Designing a minibinder against anhydro-N-acetylmuramic acid kinase

The surface this binder covers on anhydro-N-acetylmuramic acid kinase from Eubacteriales is made mostly of strands and their connecting loops, with a stretch of helix alongside. It mixes acidic and other polar side chains with aliphatic and aromatic ones. The binder is a helical miniprotein of 92 residues. All the structures here are predicted, and every change in binding is computed from them rather than measured.

Target sequence: MQHHGTQPITTSRLLLRQFTLSDAKPMFSGWAGNPKVTRYVTWNCHRSVQETKGLLEQWIKAYQDPSFYEWAIVETASGRLIGSIGAAVQGDSSACEIGYCIAPRFWNQGFATEACRAVIAYLFGCGMQSIDALHDIRNPSSGRVMQKCGMLYRGDRSAYLPAKQETVSCHYYEILKEGDPHR

Starting binder: MTIEEFLGLDEDSEEFRKFMEKEVAKASFGMSPNAMRRRFGPISEEQVDKLLRKLARVTDEDFRGIIKAIIINVGEISEEEADRRYREFVER

Predicted complex (target, then binder):
């Protein structure tokens, strides 16, 4: 397994690229500051564009780390920022967890599935052996995206979310690299 | 940092403060319970007791949230049980 960082990825309709500071306003208005998006995520809705800018400053510095994976999702036809997708990796582990947000005006167009498939393929190409995802059980559309990406349901997990000071139940999904003897 | 290294950090030290500030930042931007389990787990009953002792010594509410998250998510203890054990611990 060798990490290659957040490299550009092109799909039929999307460009996945590193964030820049100019993304702060569209990210805040599109999802980070939008309660409809943040209802079932692990972090609190941003209260101002300055909070979103602070996050992006941290991510931009983190791109120097080849194990840091956080993409802006751009619709190529319009050039619009439509969401984010990232992967959380633990040290030298060959396992990671993916997560994404899509701005509501771009929901139900297959963009989340398209982005997730591309990131999964990229990470397996780097030598990742397993990729998992969790979603709040109250948000079934996330489960449908995971299923369309070929992920398999592996049961439920409880999670205490310190940012929200709340325990939630999540569905747990996993996909293993093809050719893994544990498939 | 391993769970043993974390448990060994003096709560008044600069090293502890810097580590906890990074953990609070991670939690504020979406740290997952599975990531916590992979980093720290599994943990023993004795280690849970040491975490409760750390929780009793820490006053910063964000830092306390992180320690509580380790107890619940890595120790696989319900929030209600963690709160009950904490109350019993501080009353001893």
């Amino acid at each position: 397994m060798q990490h290659h960082g957040t490299q550009p990825i092109t799909t039929s309709r999307l460009l996945l690229r590193q964030f820049t500071l100019s993304d702060a306003k569209p990210m805040f208005s599109g999802w980070a500051g939008n309660p409809k998006v943040t209802r079932y995520v692990t972090w609190n809705c941003h209260r101002s564009v300055q909070e979103t800018k602070g996050l992006l400053e941290q991510w931009i510095k983190a791109y120097q780390d080849p194990s840091f994976y956080e993409w802006a999702i751009v619709e190529t036809a319009s050039g619009r920022l439509i969401g984010s997708i990232g992967a959380a990796v633990q040290g030298d582990s060959s396992a990671c967890e993916i997560g994404y947000c899509i701005a509501p005006r771009f929901w139900n167009q297959g963009f989340a599935t398209e982005a997730c498939r591309a990131v999964i393929a990229y990470l397996f190409g780097c030598g990742m052996q397993s990729i998992d995802a969790l979603h709040d059980i109250r948000n079934p559309s996330s489960g449908r995206v995971m299923q369309k990406c070929g992920m398999l349901y592996r049961g439920d997990r409880s999670a205490y979310l310190p940012a929200k000071q709340e325990t939630v139940s999540c569905h747990y999904y996993e996909i293993l690299k093809e050719g893994d003897p544990h498939r | 940092m391993t769970i043993e290294e974390f448990l060994g950090l003096d709560e008044d030290s600069e090293e502890f403060r810097k580590f906890m500030e990074k953990e609070v930042a991670k939690a504020s931007f979406g740290m997952s319970p599975n990531a916590m389990r992979r980093r720290f787990g599994p943990i023993s009953e004795e280690q849970v007791d040491k975490l409760l002792r750390k929780l009793a010594r820490v006053t910063d509410e964000d830092f306390r949230g992180i320690i509580k998250a380790i107890i619940i998510n890595v120790g696989e203890i319900s929030e209600e049980e963690a709160d009950r054990r904490y109350r019993e611990f501080v009353e001893r």

At the start, the binder's third helix lies against the strands, where its Arg38 forms a salt bridge with target Asp132. Its fifth helix covers target Tyr160 and Pro162, and its second reaches target Leu55. Each candidate is made from the best design so far.

The first candidate changes Pro33 to Ile and Arg39 to Lys, and it is predicted to bind tighter than the starting design. Both sit in the third helix. Proline rests against target Ala159; isoleucine keeps that contact, reaches Leu134 and makes a backbone hydrogen bond to Glu97, as binder Asn34 now does too. Lys39 only grazes target Gln90, where arginine packed. Replacing proline frees a backbone NH, which plausibly explains the gain, though the edits are not separated. Both carry forward.

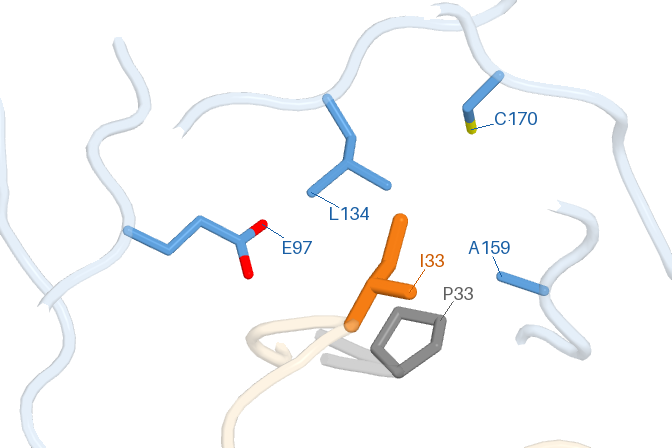
Pro33 to Ile beside target Glu97, Leu134 and Ala159, with the old side chain gray, the new one orange and target residues blue. Only one of the repeated predictions is pictured each time, with dashes for its possible hydrogen bonds; a bond that most other predictions lack is treated as absent in the text.

Next comes Gly30 to Tyr, and the modelled hold on the target is neither tighter nor looser. This loop glycine brushes target Thr42 and Trp43, and the ring adds only a glancing touch on Trp59, apparently burying too little to matter. Glycine stays.

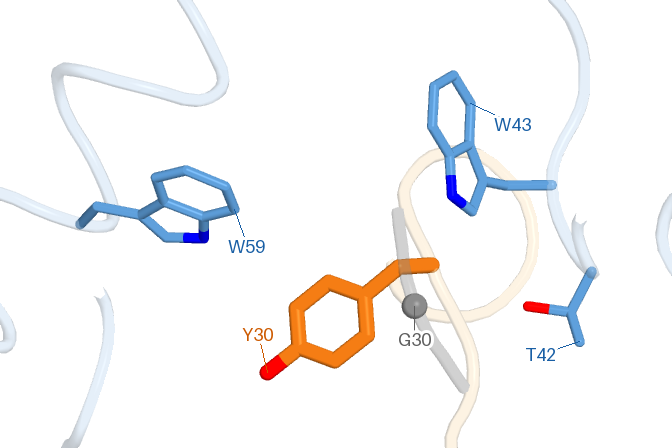
Gly30 to Tyr near target Thr42, Trp43 and Trp59.

With Lys26 to His and Arg38 to Thr, predicted recognition of the target is poorer. Position 26, in the second helix, loses a faint contact with target Gln90. Thr38 settles against Gln90, giving up arginine's packing on target Ala95 and its salt bridge to Asp132. The lost charge pair is the likelier cause, and neither edit is kept.

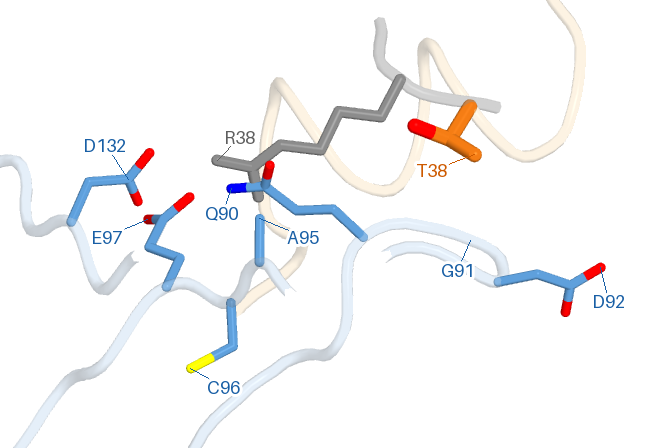
Arg38 to Thr with target Gln90, Ala95 and Asp132.

Under Ile33 to Gly and Asn34 to Arg, the interface is expected to become far weaker. The original pair holds target Glu97 through its backbone, while Ile33 packs against target Leu134 and Ala159 and Asn34 hydrogen-bonds to target Asp132. The candidate cannot be placed reliably, so lost packing and crowding by arginine are only guesses. It is dropped.

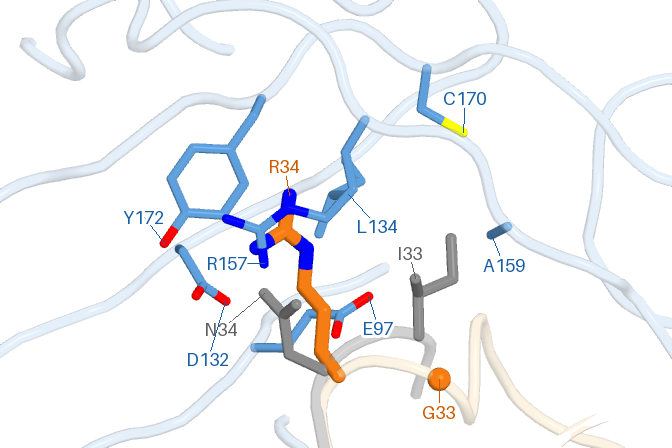
Ile33 to Gly and Asn34 to Arg, laid onto the earlier design's pose, near target Glu97, Asp132, Leu134 and Arg157.

Changing Asn34 to Phe and Lys39 to Ser in the binder greatly weakens predicted binding. Again no trustworthy arrangement emerges. Lys39 hardly meets target Gln90, so suspicion falls on the phenyl ring, which cannot replace asparagine's hydrogen bond to target Asp132. Both edits are discarded.

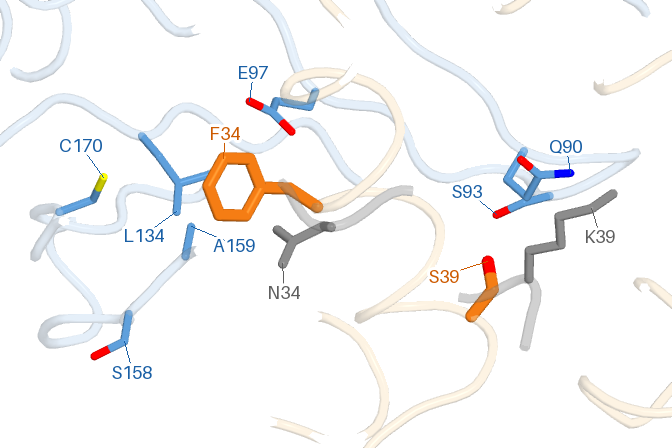
Asn34 to Phe and Lys39 to Ser with target Gln90, Glu97 and Leu134.

Set against the best design so far, the Phe29 to Gln candidate is computed to bind tighter. Glutamine, in the second helix, preserves the packing against target Leu55 and adds a hydrogen bond to Gln58. This spot seems to suit a side chain with a polar tip. The edit is kept, although binder Ala69 slips off target Tyr160.

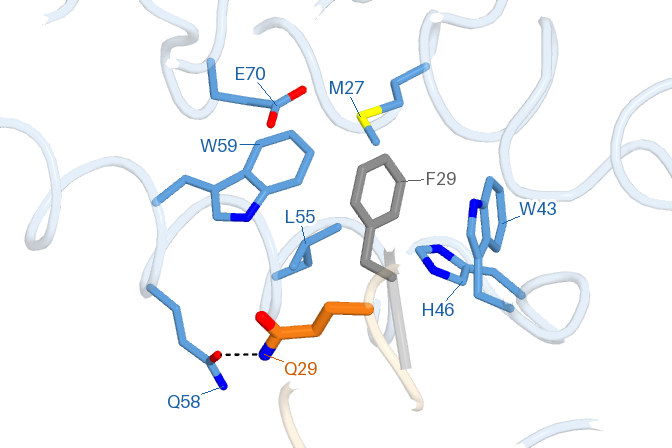
Phe29 to Gln beside target Leu55, Gln58 and Trp59.

The next edits are Ala35 to Gln and Leu52 to Ala, and the predicted hold is far looser. Ala35, in the third helix, skims target Gln90 and Glu97, while Leu52, in the fourth, has no lasting target contact. There is no dependable model of the new complex. Glutamine might fit badly, or trimming leucine might unsettle the binder's own fold. Neither is retained.

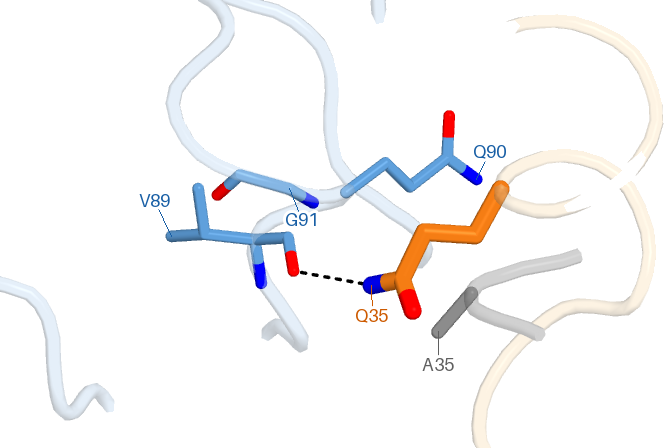
Ala35 to Gln near target Val89, Gln90 and Gly91.

In the candidate combining Gly30 to Tyr, Arg38 to His and Glu79 to Lys, modelled recognition is much poorer. Tyr30 now packs against target Gly99 and Tyr100 and hydrogen-bonds to their backbone. However, His38 loses the salt bridge to target Asp132, and Lys79, in the sixth helix, loses the contact with target Tyr160 and the hydrogen bond to Thr167. Binder Ile33 also lets go of target Glu97. Tyrosine alone was neutral earlier, which points toward the charge changes or the combination. All are set aside.

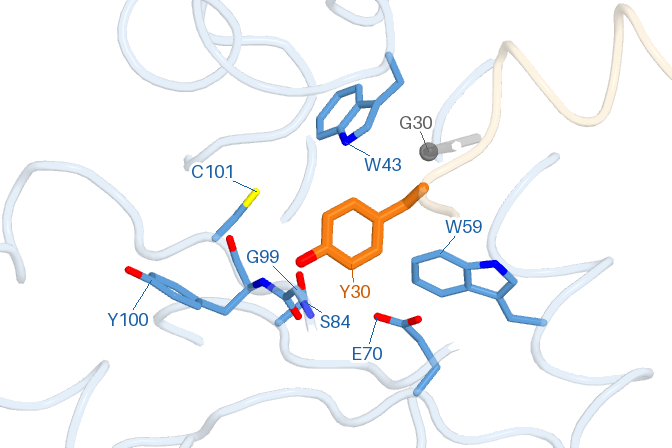
Gly30 to Tyr among target Trp43, Trp59, Gly99 and Tyr100.

With Asp62 to Lys and Gly65 to Ala, both in the fifth helix, the interface is predicted to grow stronger. Position 62 makes no steady target contact either way. Gly65 only brushes target Tyr160 and Pro162, whereas alanine nestles against Pro162 and Gln165. Binder Ala69 regains target Tyr160, and binder Ser32 packs against target Glu97. The methyl probably fills a gap and steadies the helix, though the charge reversal may contribute. Both carry forward.

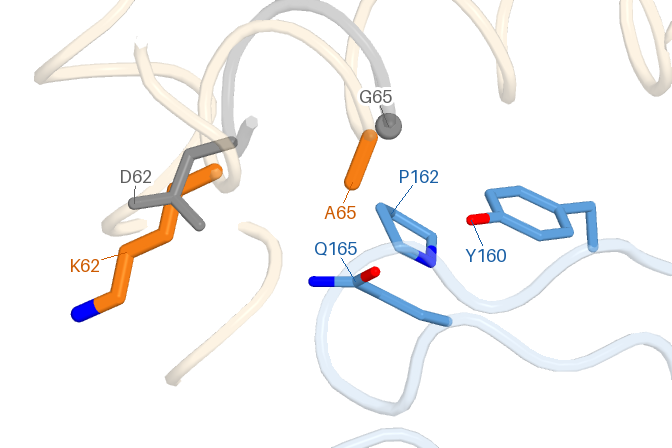
Gly65 to Ala and Asp62 to Lys with target Tyr160, Pro162 and Gln165.

Asp49 to Glu in the binder leaves predicted binding about as it is. Neither acid engages the target from this fourth-helix position, and aspartate remains.

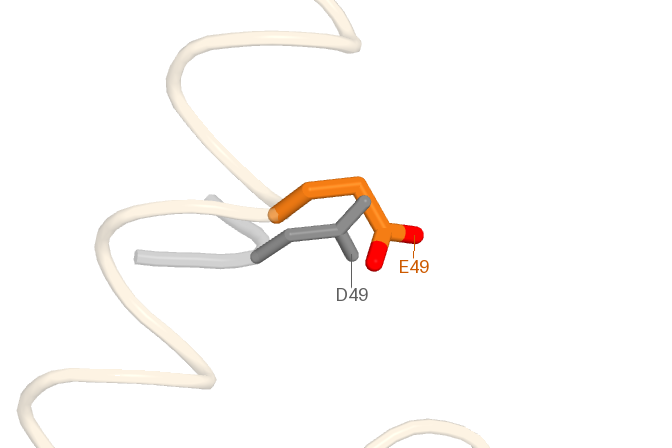
Asp49 to Glu, with no target residue close enough to draw.

The candidate with Ala35 to Met and Glu79 to Asp is expected to bind about the same as the best design so far. Methionine trades a faint touch on target Gln90 for packing against Ala88. Aspartate keeps the hydrogen bond to target Thr167 but no longer lies against Tyr160. A small gain and loss may cancel, and neither edit is adopted.

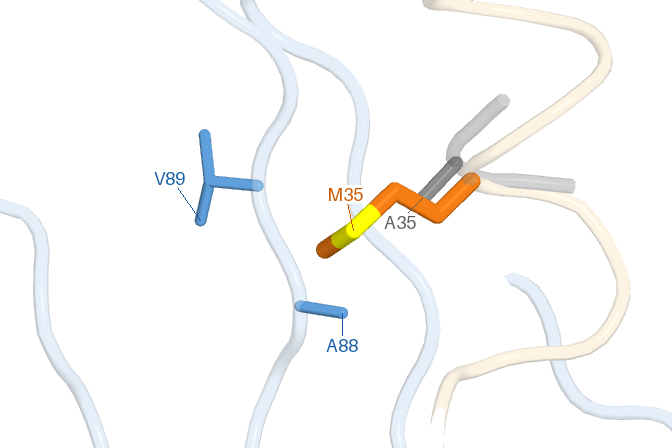
Ala35 to Met beside target Ala88 and Val89.

For Ile72 to Val, the computed hold is essentially unchanged. Both side chains reach target Tyr160 from the fifth helix, so the extra carbon seems dispensable. Isoleucine stays.

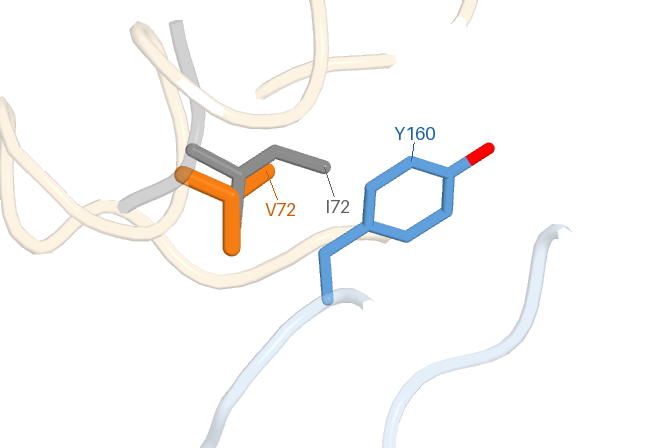
Ile72 to Val against target Tyr160.

In the Ile33 to Ala candidate, predicted recognition is poorer. Isoleucine by now fits among target Thr42, Leu134, Ala159 and Leu161, while alanine scarcely reaches Ala159. The backbone hydrogen bonds from binder positions 33 and 34 to target Glu97 also disappear. This single edit suggests that a free NH is not enough, and that hydrophobic bulk seats the backbone. Isoleucine is retained.

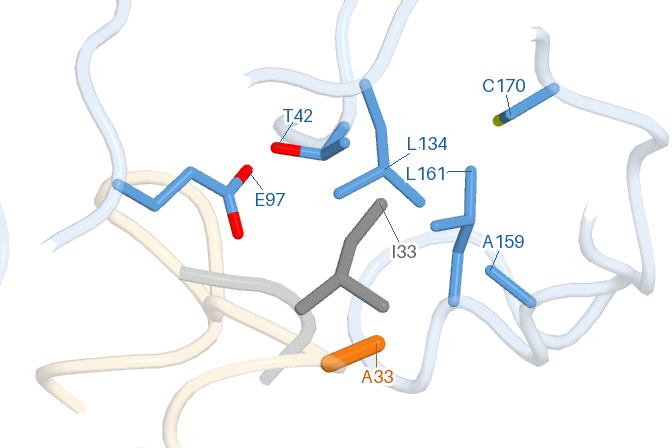
Ile33 to Ala among target Thr42, Glu97, Leu134, Ala159 and Leu161.

Under Ser32 to Thr and Asn34 to Ile, the modelled interface becomes weaker. Threonine, in the loop before the third helix, loses serine's hydrogen bond to target Glu97. Ile34 keeps its backbone bond and packs against target Glu97, Asp132, Leu134 and Tyr172, but forfeits the hydrogen bond to Asp132. Covering carboxylates with hydrocarbon is probably a poor exchange, and the candidate is dropped.

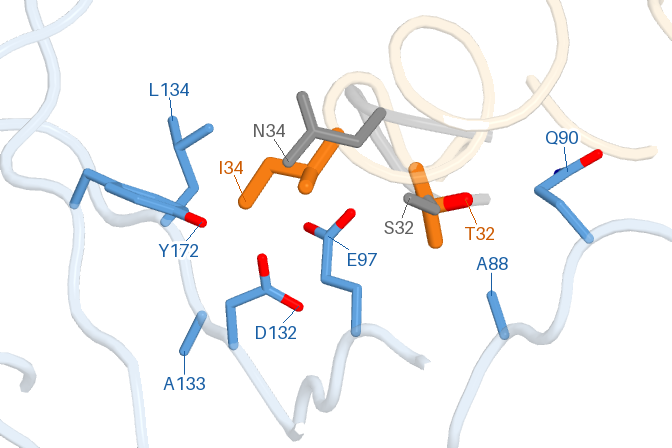
Ser32 to Thr and Asn34 to Ile with target Glu97, Asp132, Leu134 and Tyr172.

Changing Ile33 to Pro and Asn34 to Gly sharply weakens computed binding. Proline retains only target Ala159, and glycine merely grazes Glu97. The pair's hydrogen bonds to target Glu97 and Asp132 vanish, as does the one from binder Gln29 to target Gln58, suggesting that the disturbance spreads. Neither edit survives.

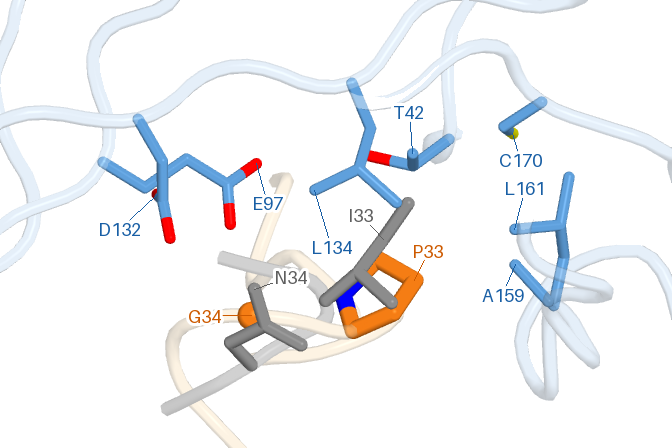
Ile33 to Pro and Asn34 to Gly near target Glu97, Asp132, Leu134 and Ala159.

The candidate with Ala25 to Lys, Ser28 to Glu and Ala35 to Gln is predicted to bind tighter than the best design so far. In the second helix, Lys25 gains a light touch on target Gln58, and Glu28, like serine, skims target Trp43 and Ala163. Where Ala35 hardly met target Gln90, glutamine hydrogen-bonds to the backbone of Ala88, Gln90 and Ala95 and packs against Ala88 and Val89. It looks like the main contributor, though it is not isolated. Its earlier failure may therefore reflect Leu52 to Ala or the different background. All three edits are kept.

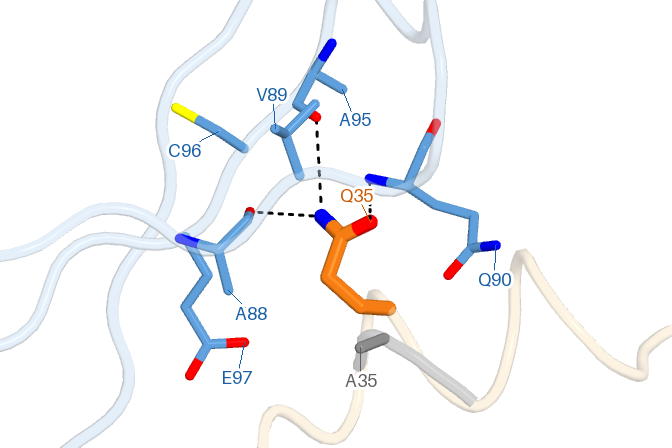
Ala35 to Gln with target Ala88, Val89, Gln90 and Ala95.

That candidate is the best overall, with a confidently modelled interface and far better predicted binding than the start. It carries Lys25, Glu28, Gln29, Ile33, Gln35, Lys39, Lys62 and Ala65.

Final binder: MTIEEFLGLDEDSEEFRKFMEKEVKKAEQGMSINQMRRKFGPISEEQVDKLLRKLARVTDEKFRAIIKAIIINVGEISEEEADRRYREFVER

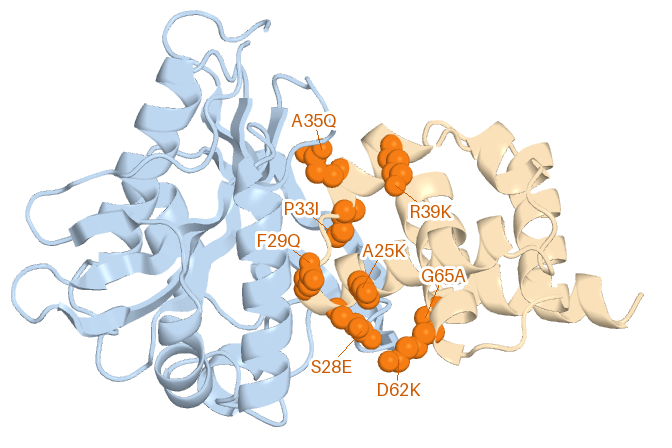
The final complex, with the target pale blue, the binder pale orange and side chains that differ from the start as orange spheres.

The predictions favor a binder anchored around the start of its third helix. Ser32, Asn34 and Arg38 supply hydrogen bonds and positive charge to target Glu97 and Asp132, and Gln35 offers an amide to exposed target backbone. Position 33 does best with hydrophobic isoleucine, although only its contact with target Ala159 persists in the final model. Farther out, the favored choices are glutamine at 29 beside target Leu55 and Gln58, small nonpolar side chains at 65 and 69 over target Pro162 and Tyr160, a branched aliphatic one at 72, and an acid at 79 for target Thr167. The edits to avoid, mostly judged in combination, are alanine, glycine or proline at 33, replacing Asn34, removing the charge at 38 and possibly trimming Leu52.